Q: The target is a bacterial thioredoxin-like fold domain-containing protein.

Target sequence: MEIRVLGPGCPPCDMLMQRTMAVLSELGIRADIRHVTDIAAIADYGVVSTPALIIDGVVKSVGSVPSPDRIAGWLDEATRERGEGED

Starting nanobody: QVQLQESGGGLVQAGGSLRLSCAASGRTSSLYRAGWFRQAPGKEREFVAAIKWSSGSTNYADSVKGRFTISRDNAKNTVYLQMNSLKPEDTAVYYCAALLEELSGGAYFYWGQGTQVTVSS

Backbone model:
Amino acid sequence: MEIRVLGPGCPPCDMLMQRTMAVLSELGIRADIRHVTDIAAIADYGVVSTPALIIDGVVKSVGSVPSPDRIAGWLDEATRERGEGED
Amino acid sequence: QVQLQESGGGLVQAGGSLRLSCAASGRTSSLYRAGWFRQAPGKEREFVAAIKWSSGSTNYADSVKGRFTISRDNAKNTVYLQMNSLKPEDTAVYYCAALLEELSGGAYFYWGQGTQVTVSS
């Protein structure tokens, strides 16, 4: 599972990183989570605001820090979409 | 609320130089990142150069290293692209982009309208 947090390293970006990592740990999900601050890389996603949360290349949120429950729902969904052997 | 305006494009002979400017206007509280992209007809937009506003740290596409220089003027919220040793393959519409915080709050990614650069052989 690939997770990206987009933004220039502002406090909301740090909060989103921390919250997502906490939910990953609580759910026992392994993911490659990275904070993307480079303008060329952010431009490729086409987002209009930050922080943005990207899971497996799909934009889940822009311009806010989602609740842990929303993040958990998206992570569970992503696990099901990969779905191959975790019934 | 915020606008990015490019200027300095035009027609130049191969080997020549141009300097592009991009000014951010409107209610901006913080500029975080700025950069230049370009798009030639029938091609995808490509990265050219970027600058981190606070540190002045720069990054360039391999195709322009040693020929192009990005710089900034903090007081004017303006980013520049000095283009030297221009080649016909540099012909494109050049777009300014910025990641910035507005005075009303929120961090936004903005694009300029583009400026044409044409390099004749």

A: All structures and outcomes here are computed predictions, untested by experiment.

Q: What does Phe109→Trp do? This CDR3 ring rests against the target's Ile39, Ile42 and Ala43, and its backbone hydrogen-bonds to that of target Val48.

A: Predicted affinity decreases sharply, with no reliable binding arrangement. Tryptophan is probably too large for this hydrophobic patch.

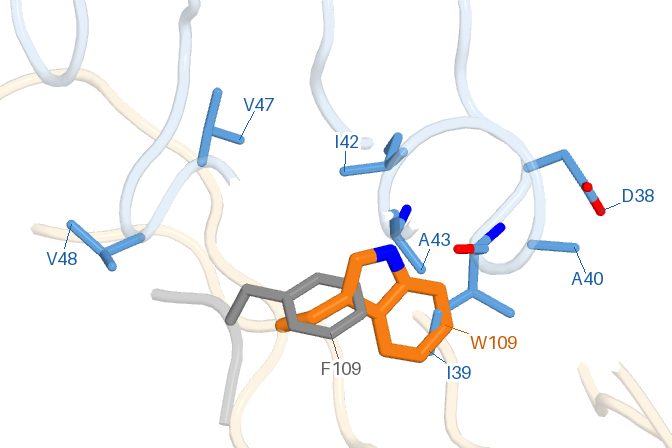
Phe109→Trp is overlaid on the earlier pose, old side chain gray and new orange, with target residues including Ile39, Ile42 and Ala43 in blue. Throughout, dashed lines are the polar contacts of just the one model drawn; the description keeps to bonds found in a majority of the models.

Q: And Glu102→His + Ser104→Gly + Phe109→Tyr? Of these CDR3 residues, only Phe109 steadily touches the target.

A: The predicted effect is strongly negative, and the pose is uncertain. Tyrosine's hydroxyl may suit the nonpolar patch poorly, but this trial cannot separate the edits.

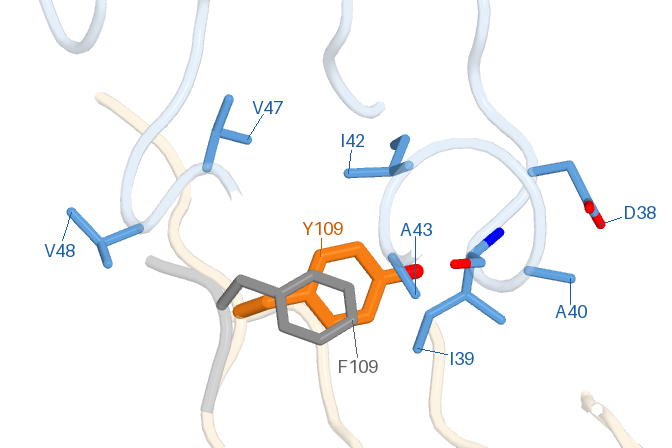
Phe109→Tyr is overlaid near target Asp38, Ile39, Ile42 and Ala43.

Q: What about Arg33→Glu + Phe109→Tyr? Arg33, in CDR1, touches target Ile39 and hydrogen-bonds to target Thr37's backbone.

A: It comes out far behind in the prediction, without a dependable pose. The charge reversal, the hydroxyl or both could be responsible.

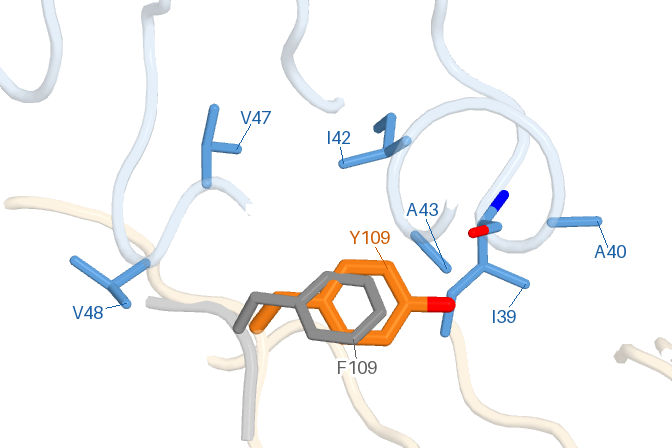
Phe109→Tyr is overlaid near target Ile39, Ala43 and Val48.

Q: How does Leu99→Ile fare? This CDR3 leucine contacts target Pro8 and Thr50.

A: It is expected to reduce affinity greatly, and no clear pose emerges. Both residues are hydrophobic and equal in size, so branching nearer the backbone may be the problem.

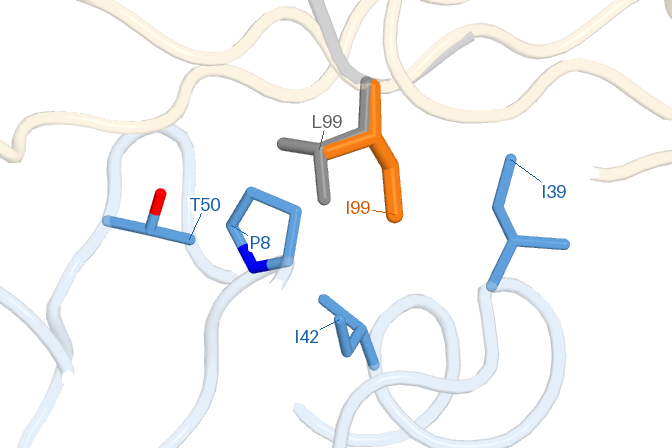
Leu99→Ile is overlaid near target Pro8, Ile39 and Thr50.

Q: What happens with Tyr108→Arg, where the CDR3 tyrosine lies against target Ser49?

A: Predicted affinity increases greatly, making this the running best. Arg108 lies against target Val48. The binder's Leu99 gains contact with target Ile39, while its Ala107 gains contact with target Pro8 and another hydrogen bond to Thr50. Binder Arg33 loses its bond to target Thr37. No salt bridge appears, so the benefit may come from a better-seated loop.

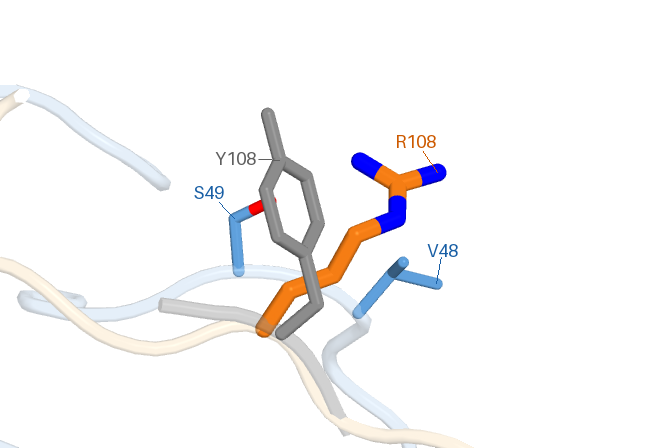
Tyr108→Arg is shown with target Val48 and Ser49.

Q: On that design, what of Tyr32→Thr + Leu99→Pro + Gly106→His? Tyr32 in CDR1 meets target Pro8 and Cys10, Leu99 meets target Ile39, and Gly106 in CDR3 grazes target Cys10, Pro12, Thr50 and Pro51.

A: The predicted effect is very negative, leaving the placement unclear. Losing an aromatic ring, constraining the backbone with proline or crowding the glycine site could each contribute.

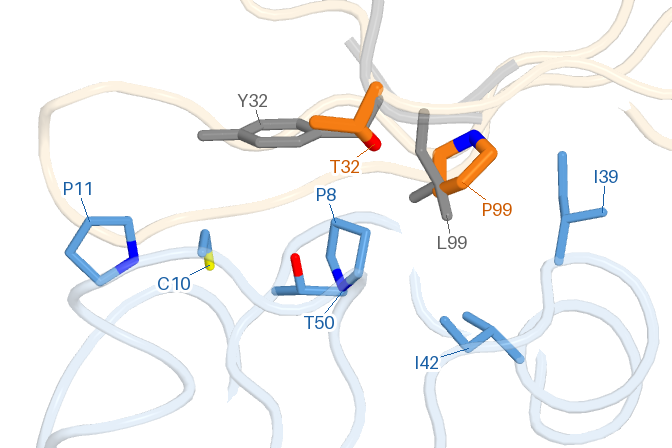
Leu99→Pro + Tyr32→Thr is overlaid near target Pro8, Cys10 and Ile39.

Q: And Phe109→Tyr alone? The ring now touches target Val48 as well as Ile39, Ile42 and Ala43.

A: Predicted affinity decreases steeply, with no trustworthy pose. This isolates the hydroxyl, which probably lacks either room or a hydrogen-bonding partner among these nonpolar side chains.

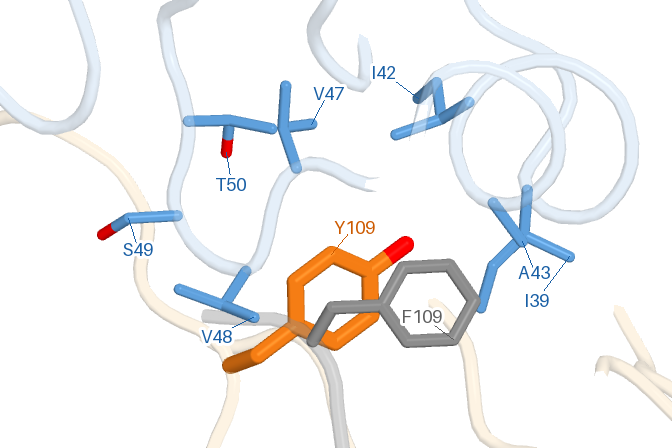
Phe109→Tyr appears among target Ile39, Ile42, Ala43 and Val48.

Q: What about Gly106→Asn + Arg108→Tyr + Phe109→Val? The glycine skims the target's loops, and both other residues contact target Val48.

A: This falls far behind in the prediction and has no settled pose. It undoes the favorable edit at 108, and valine probably cannot fill the ring's space, though each edit's share is unknown.

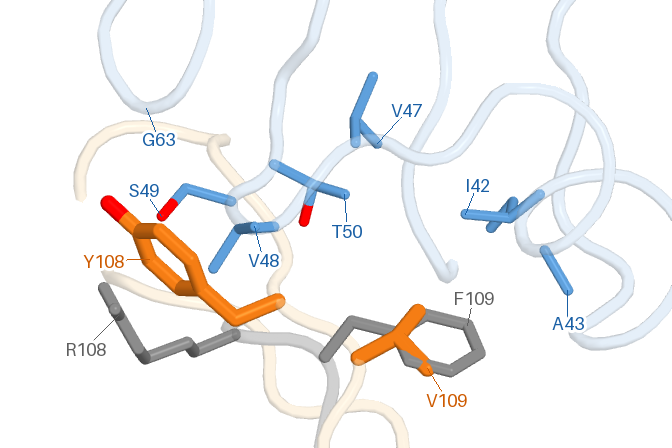
Phe109→Val + Arg108→Tyr is overlaid near target Ile42, Val48 and Ser49.

Q: How about Gly105→Lys + Ala107→Ser in CDR3? Gly105 brushes target Cys10, Pro11 and Pro12. Ala107 touches target Pro8 and bonds through its backbone to target Thr50.

A: The pair is expected to reduce affinity markedly, and the pose is unreliable. Lysine may hinder the loop's turn, or serine may be too polar beside the proline ring.

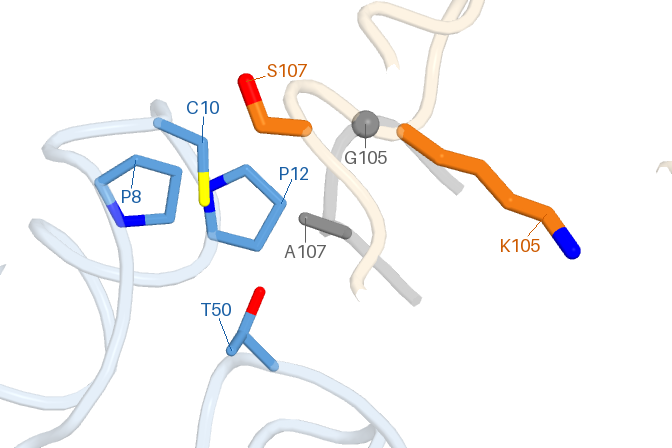
Ala107→Ser + Gly105→Lys appears with target Pro8, Cys10, Pro12 and Thr50.

Q: And Arg33→Tyr + Gly35→Asp + Phe109→Gly? All three touch target Ile39, CDR1's Gly35 only faintly. Arg33 also contacts target Pro8 and bonds to its backbone.

A: The predicted effect is strongly negative, with no convincing placement. Removing the phenyl ring and putting a charge near isoleucine are both plausible costs.

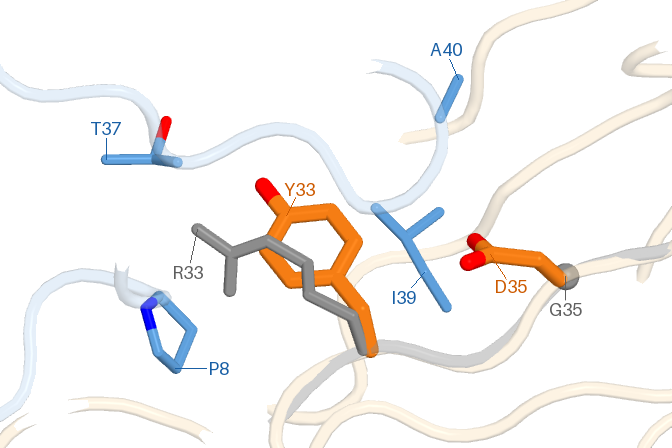
Arg33→Tyr + Gly35→Asp is overlaid near target Pro8, Thr37 and Ile39.

Q: What does Leu100→Val + Arg108→Asn do? Leu100, in CDR3, has no lasting target contact, while Arg108 leans on target Val48.

A: It comes out ahead in the prediction, and both edits enter the running best. Asn108 hydrogen-bonds to target Ser49, while Val100 still makes no lasting contact. A short amide suits a serine neighbor and may explain the gain, although valine could help indirectly.

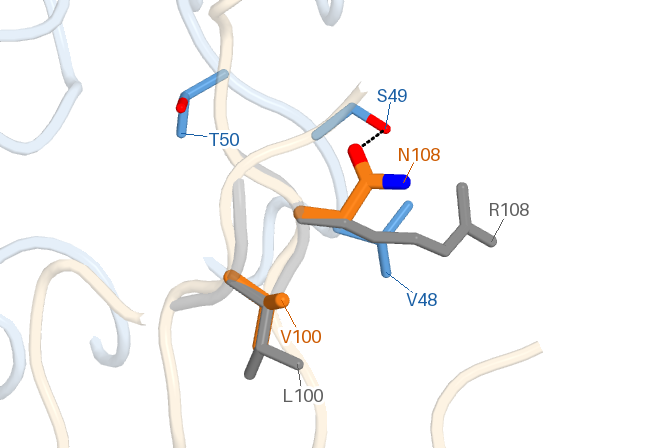
Arg108→Asn + Leu100→Val is shown with target Val48, Ser49 and Thr50.

Q: From there, what about Ala50→Leu + Ala97→Met + Phe109→Trp? The alanines, in CDR2 and CDR3, just reach target Ile39, which Phe109 also contacts.

A: Predicted affinity decreases greatly, and the pose is unresolved. Three larger side chains may overfill the space around that isoleucine, and tryptophan alone is already unfavorable in the starting design.

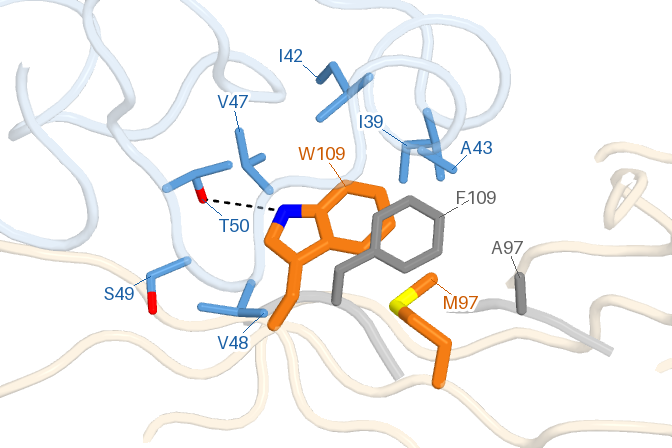
Phe109→Trp + Ala97→Met appears with target Ile39, Ile42 and Val48.

Q: And Ala34→Tyr? This CDR1 alanine has only marginal contact with target Ile39.

A: A large negative effect is predicted. Tyrosine keeps the same marginal contact, so the contacts do not explain it. The ring might disturb the nanobody's own packing.

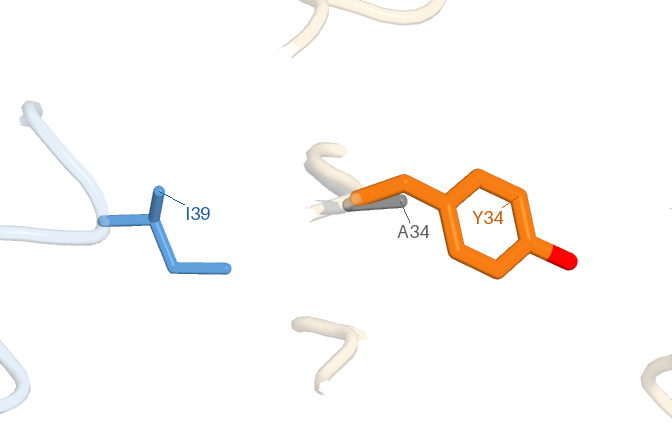
Ala34→Tyr is shown with target Ile39.

Q: How does Arg33→Tyr + Ala97→Ile fare? Arg33 still engages target Pro8 and Ile39, and Ala97 grazes the latter.

A: It lands far behind in the prediction. Both new residues still reach target Ile39, but Tyr33 neither touches nor bonds to Pro8. Binder Leu99 picks up that proline, yet binder Tyr32, Phe37 and Trp111 lose target Cys10, Ala40 and Ala43, respectively. The added bulk seems to shift the interface.

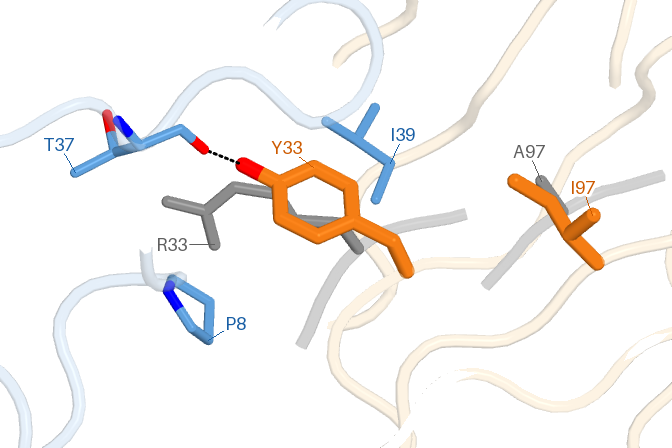
Arg33→Tyr + Ala97→Ile appears with target Pro8, Thr37 and Ile39.

Q: What about Gly105→Asn, where the glycine lightly meets target Cys10, Pro11 and Pro12?

A: Predicted affinity decreases. Asn105 instead brushes target Thr50, Pro51 and Gly63, suggesting that the loop sits differently without glycine and gains no firm contact in return.

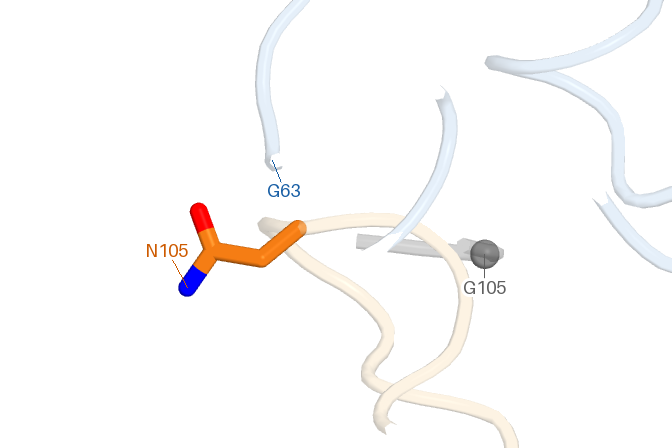
Gly105→Asn is shown near target Gly63, with the old binder overlaid on the new pose.

Q: And Arg33→Lys + Leu99→Tyr + Gly105→Asp? Arg33 and Leu99 both contact target Ile39, and Gly105 skims the target's Cys10 loop.

A: Together they are expected to reduce affinity severely, with no credible pose. Tyrosine may crowd the leucine site, or aspartate may distort the turn, but no edit can be singled out.

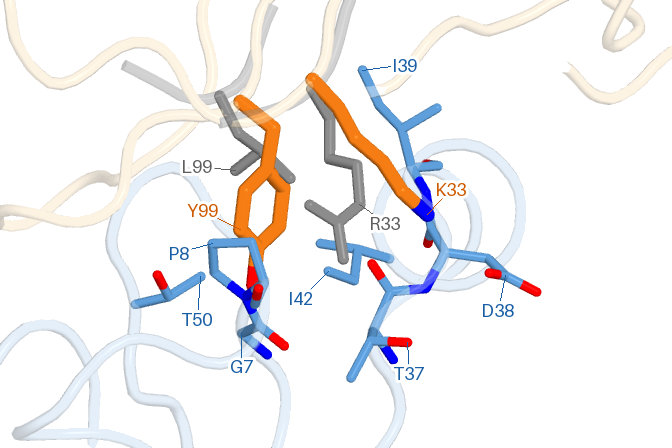
Leu99→Tyr + Arg33→Lys is overlaid near target Pro8, Asp38 and Ile39.

Q: What of Gly35→Tyr + Gly106→Pro? The first glycine grazes target Ile39, and the second grazes target Cys10, Pro12, Thr50 and Pro51.

A: The predicted effect is heavily negative, and the placement is doubtful. Tyrosine may not fit, and proline may forbid a backbone shape that glycine allows.

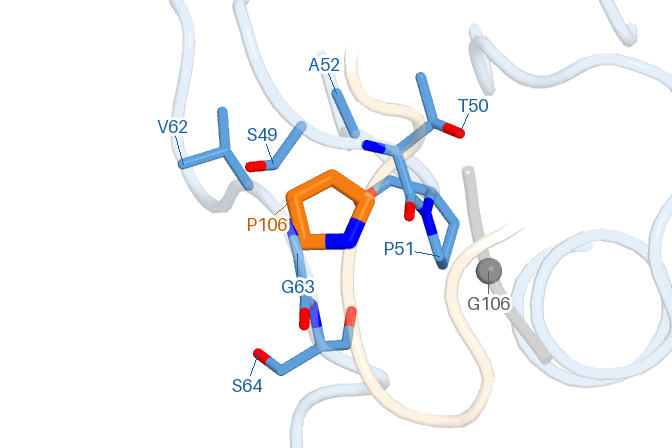
Gly106→Pro is overlaid near target Thr50, Pro51 and Gly63.

Q: How about Ala34→Leu + Leu99→Val + Phe109→Met? All three border target Ile39, the alanine only lightly.

A: Predicted affinity decreases sharply, without a well-defined pose. Every replacement is hydrophobic, so shape probably matters too, although the individual effects are unknown.

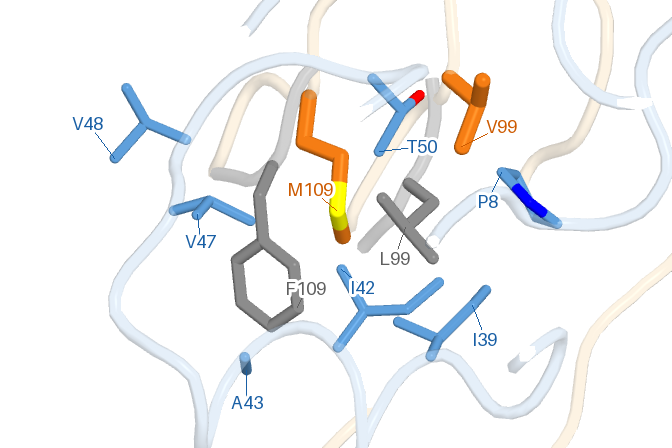
Phe109→Met + Leu99→Val appears with target Pro8, Ile39, Ile42 and Val48.

Q: What does Arg33→Glu + Glu102→His + Ser104→Gly do? Arg33 touches target Pro8 and Ile39 and bonds to the proline's backbone. Glu102 has no steady target partner, and Ser104 brushes target Pro12.

A: It is expected to enhance affinity and becomes the running best. Glu33 rests against target Ile39 and hydrogen-bonds to its backbone, His102 bonds to target Thr50's backbone, and Gly104 still brushes target Pro12. Glu33 sits near the like charge of target Asp38, but Lys52 in CDR2 gains a salt bridge to that aspartate, perhaps offsetting the repulsion. No single edit can take the credit.

All three also occur in the earlier unfavorable combinations with Phe109→Tyr. That points to the tyrosine as the cause there, although the binder now also differs at 100 and 108.

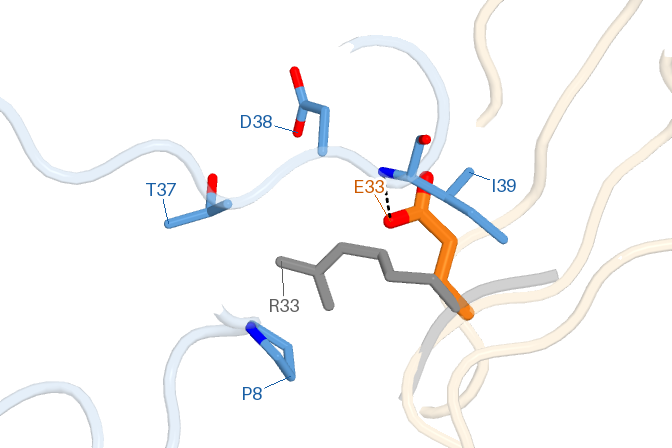
Arg33→Glu is shown with target Pro8, Thr37, Asp38 and Ile39.

Q: Which design is best overall?

A: The one carrying Arg33→Glu + Leu100→Val + Glu102→His + Ser104→Gly + Tyr108→Asn. It comes out far ahead of the start in the prediction, with a confidently modelled interface.

Final sequence: QVQLQESGGGLVQAGGSLRLSCAASGRTSSLYEAGWFRQAPGKEREFVAAIKWSSGSTNYADSVKGRFTISRDNAKNTVYLQMNSLKPEDTAVYYCAALVEHLGGGANFYWGQGTQVTVSS

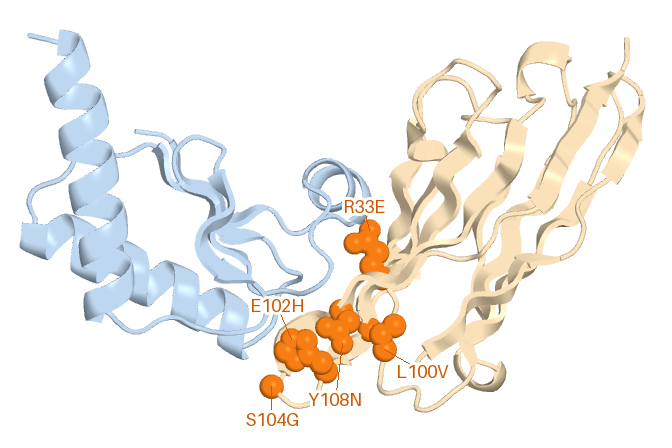
The whole final complex shows the target in pale blue, the binder in pale orange and the changed side chains as orange spheres.

Q: What does this target want from a binder?

A: The predictions favor a closely fitted hydrophobic surface against the target helix bearing Ile39, Ala40, Ile42 and Ala43. The binder supplies it with Phe109 and Leu99, supported by the framework aromatics Phe37, Phe47 and Trp111.

Along the target's loops, they favor backbone hydrogen bonds from binder Ala107 and Phe109 to target Thr50 and Val48, and binder Tyr32's ring against target Pro8 and Cys10. The room for improvement appears to lie in polar side chains: Asn108 for target Ser49 and, as a group, Glu33 and His102 for the target's backbone, with Lys52 pairing with target Asp38.

They disfavor replacing binder Phe109 or Leu99, even conservatively, and enlarging Ala34 or Gly105. Keeping binder Gly35, Ala50, Ala97, Gly106 and Ala107 small also looks prudent, though that evidence comes only from combined edits.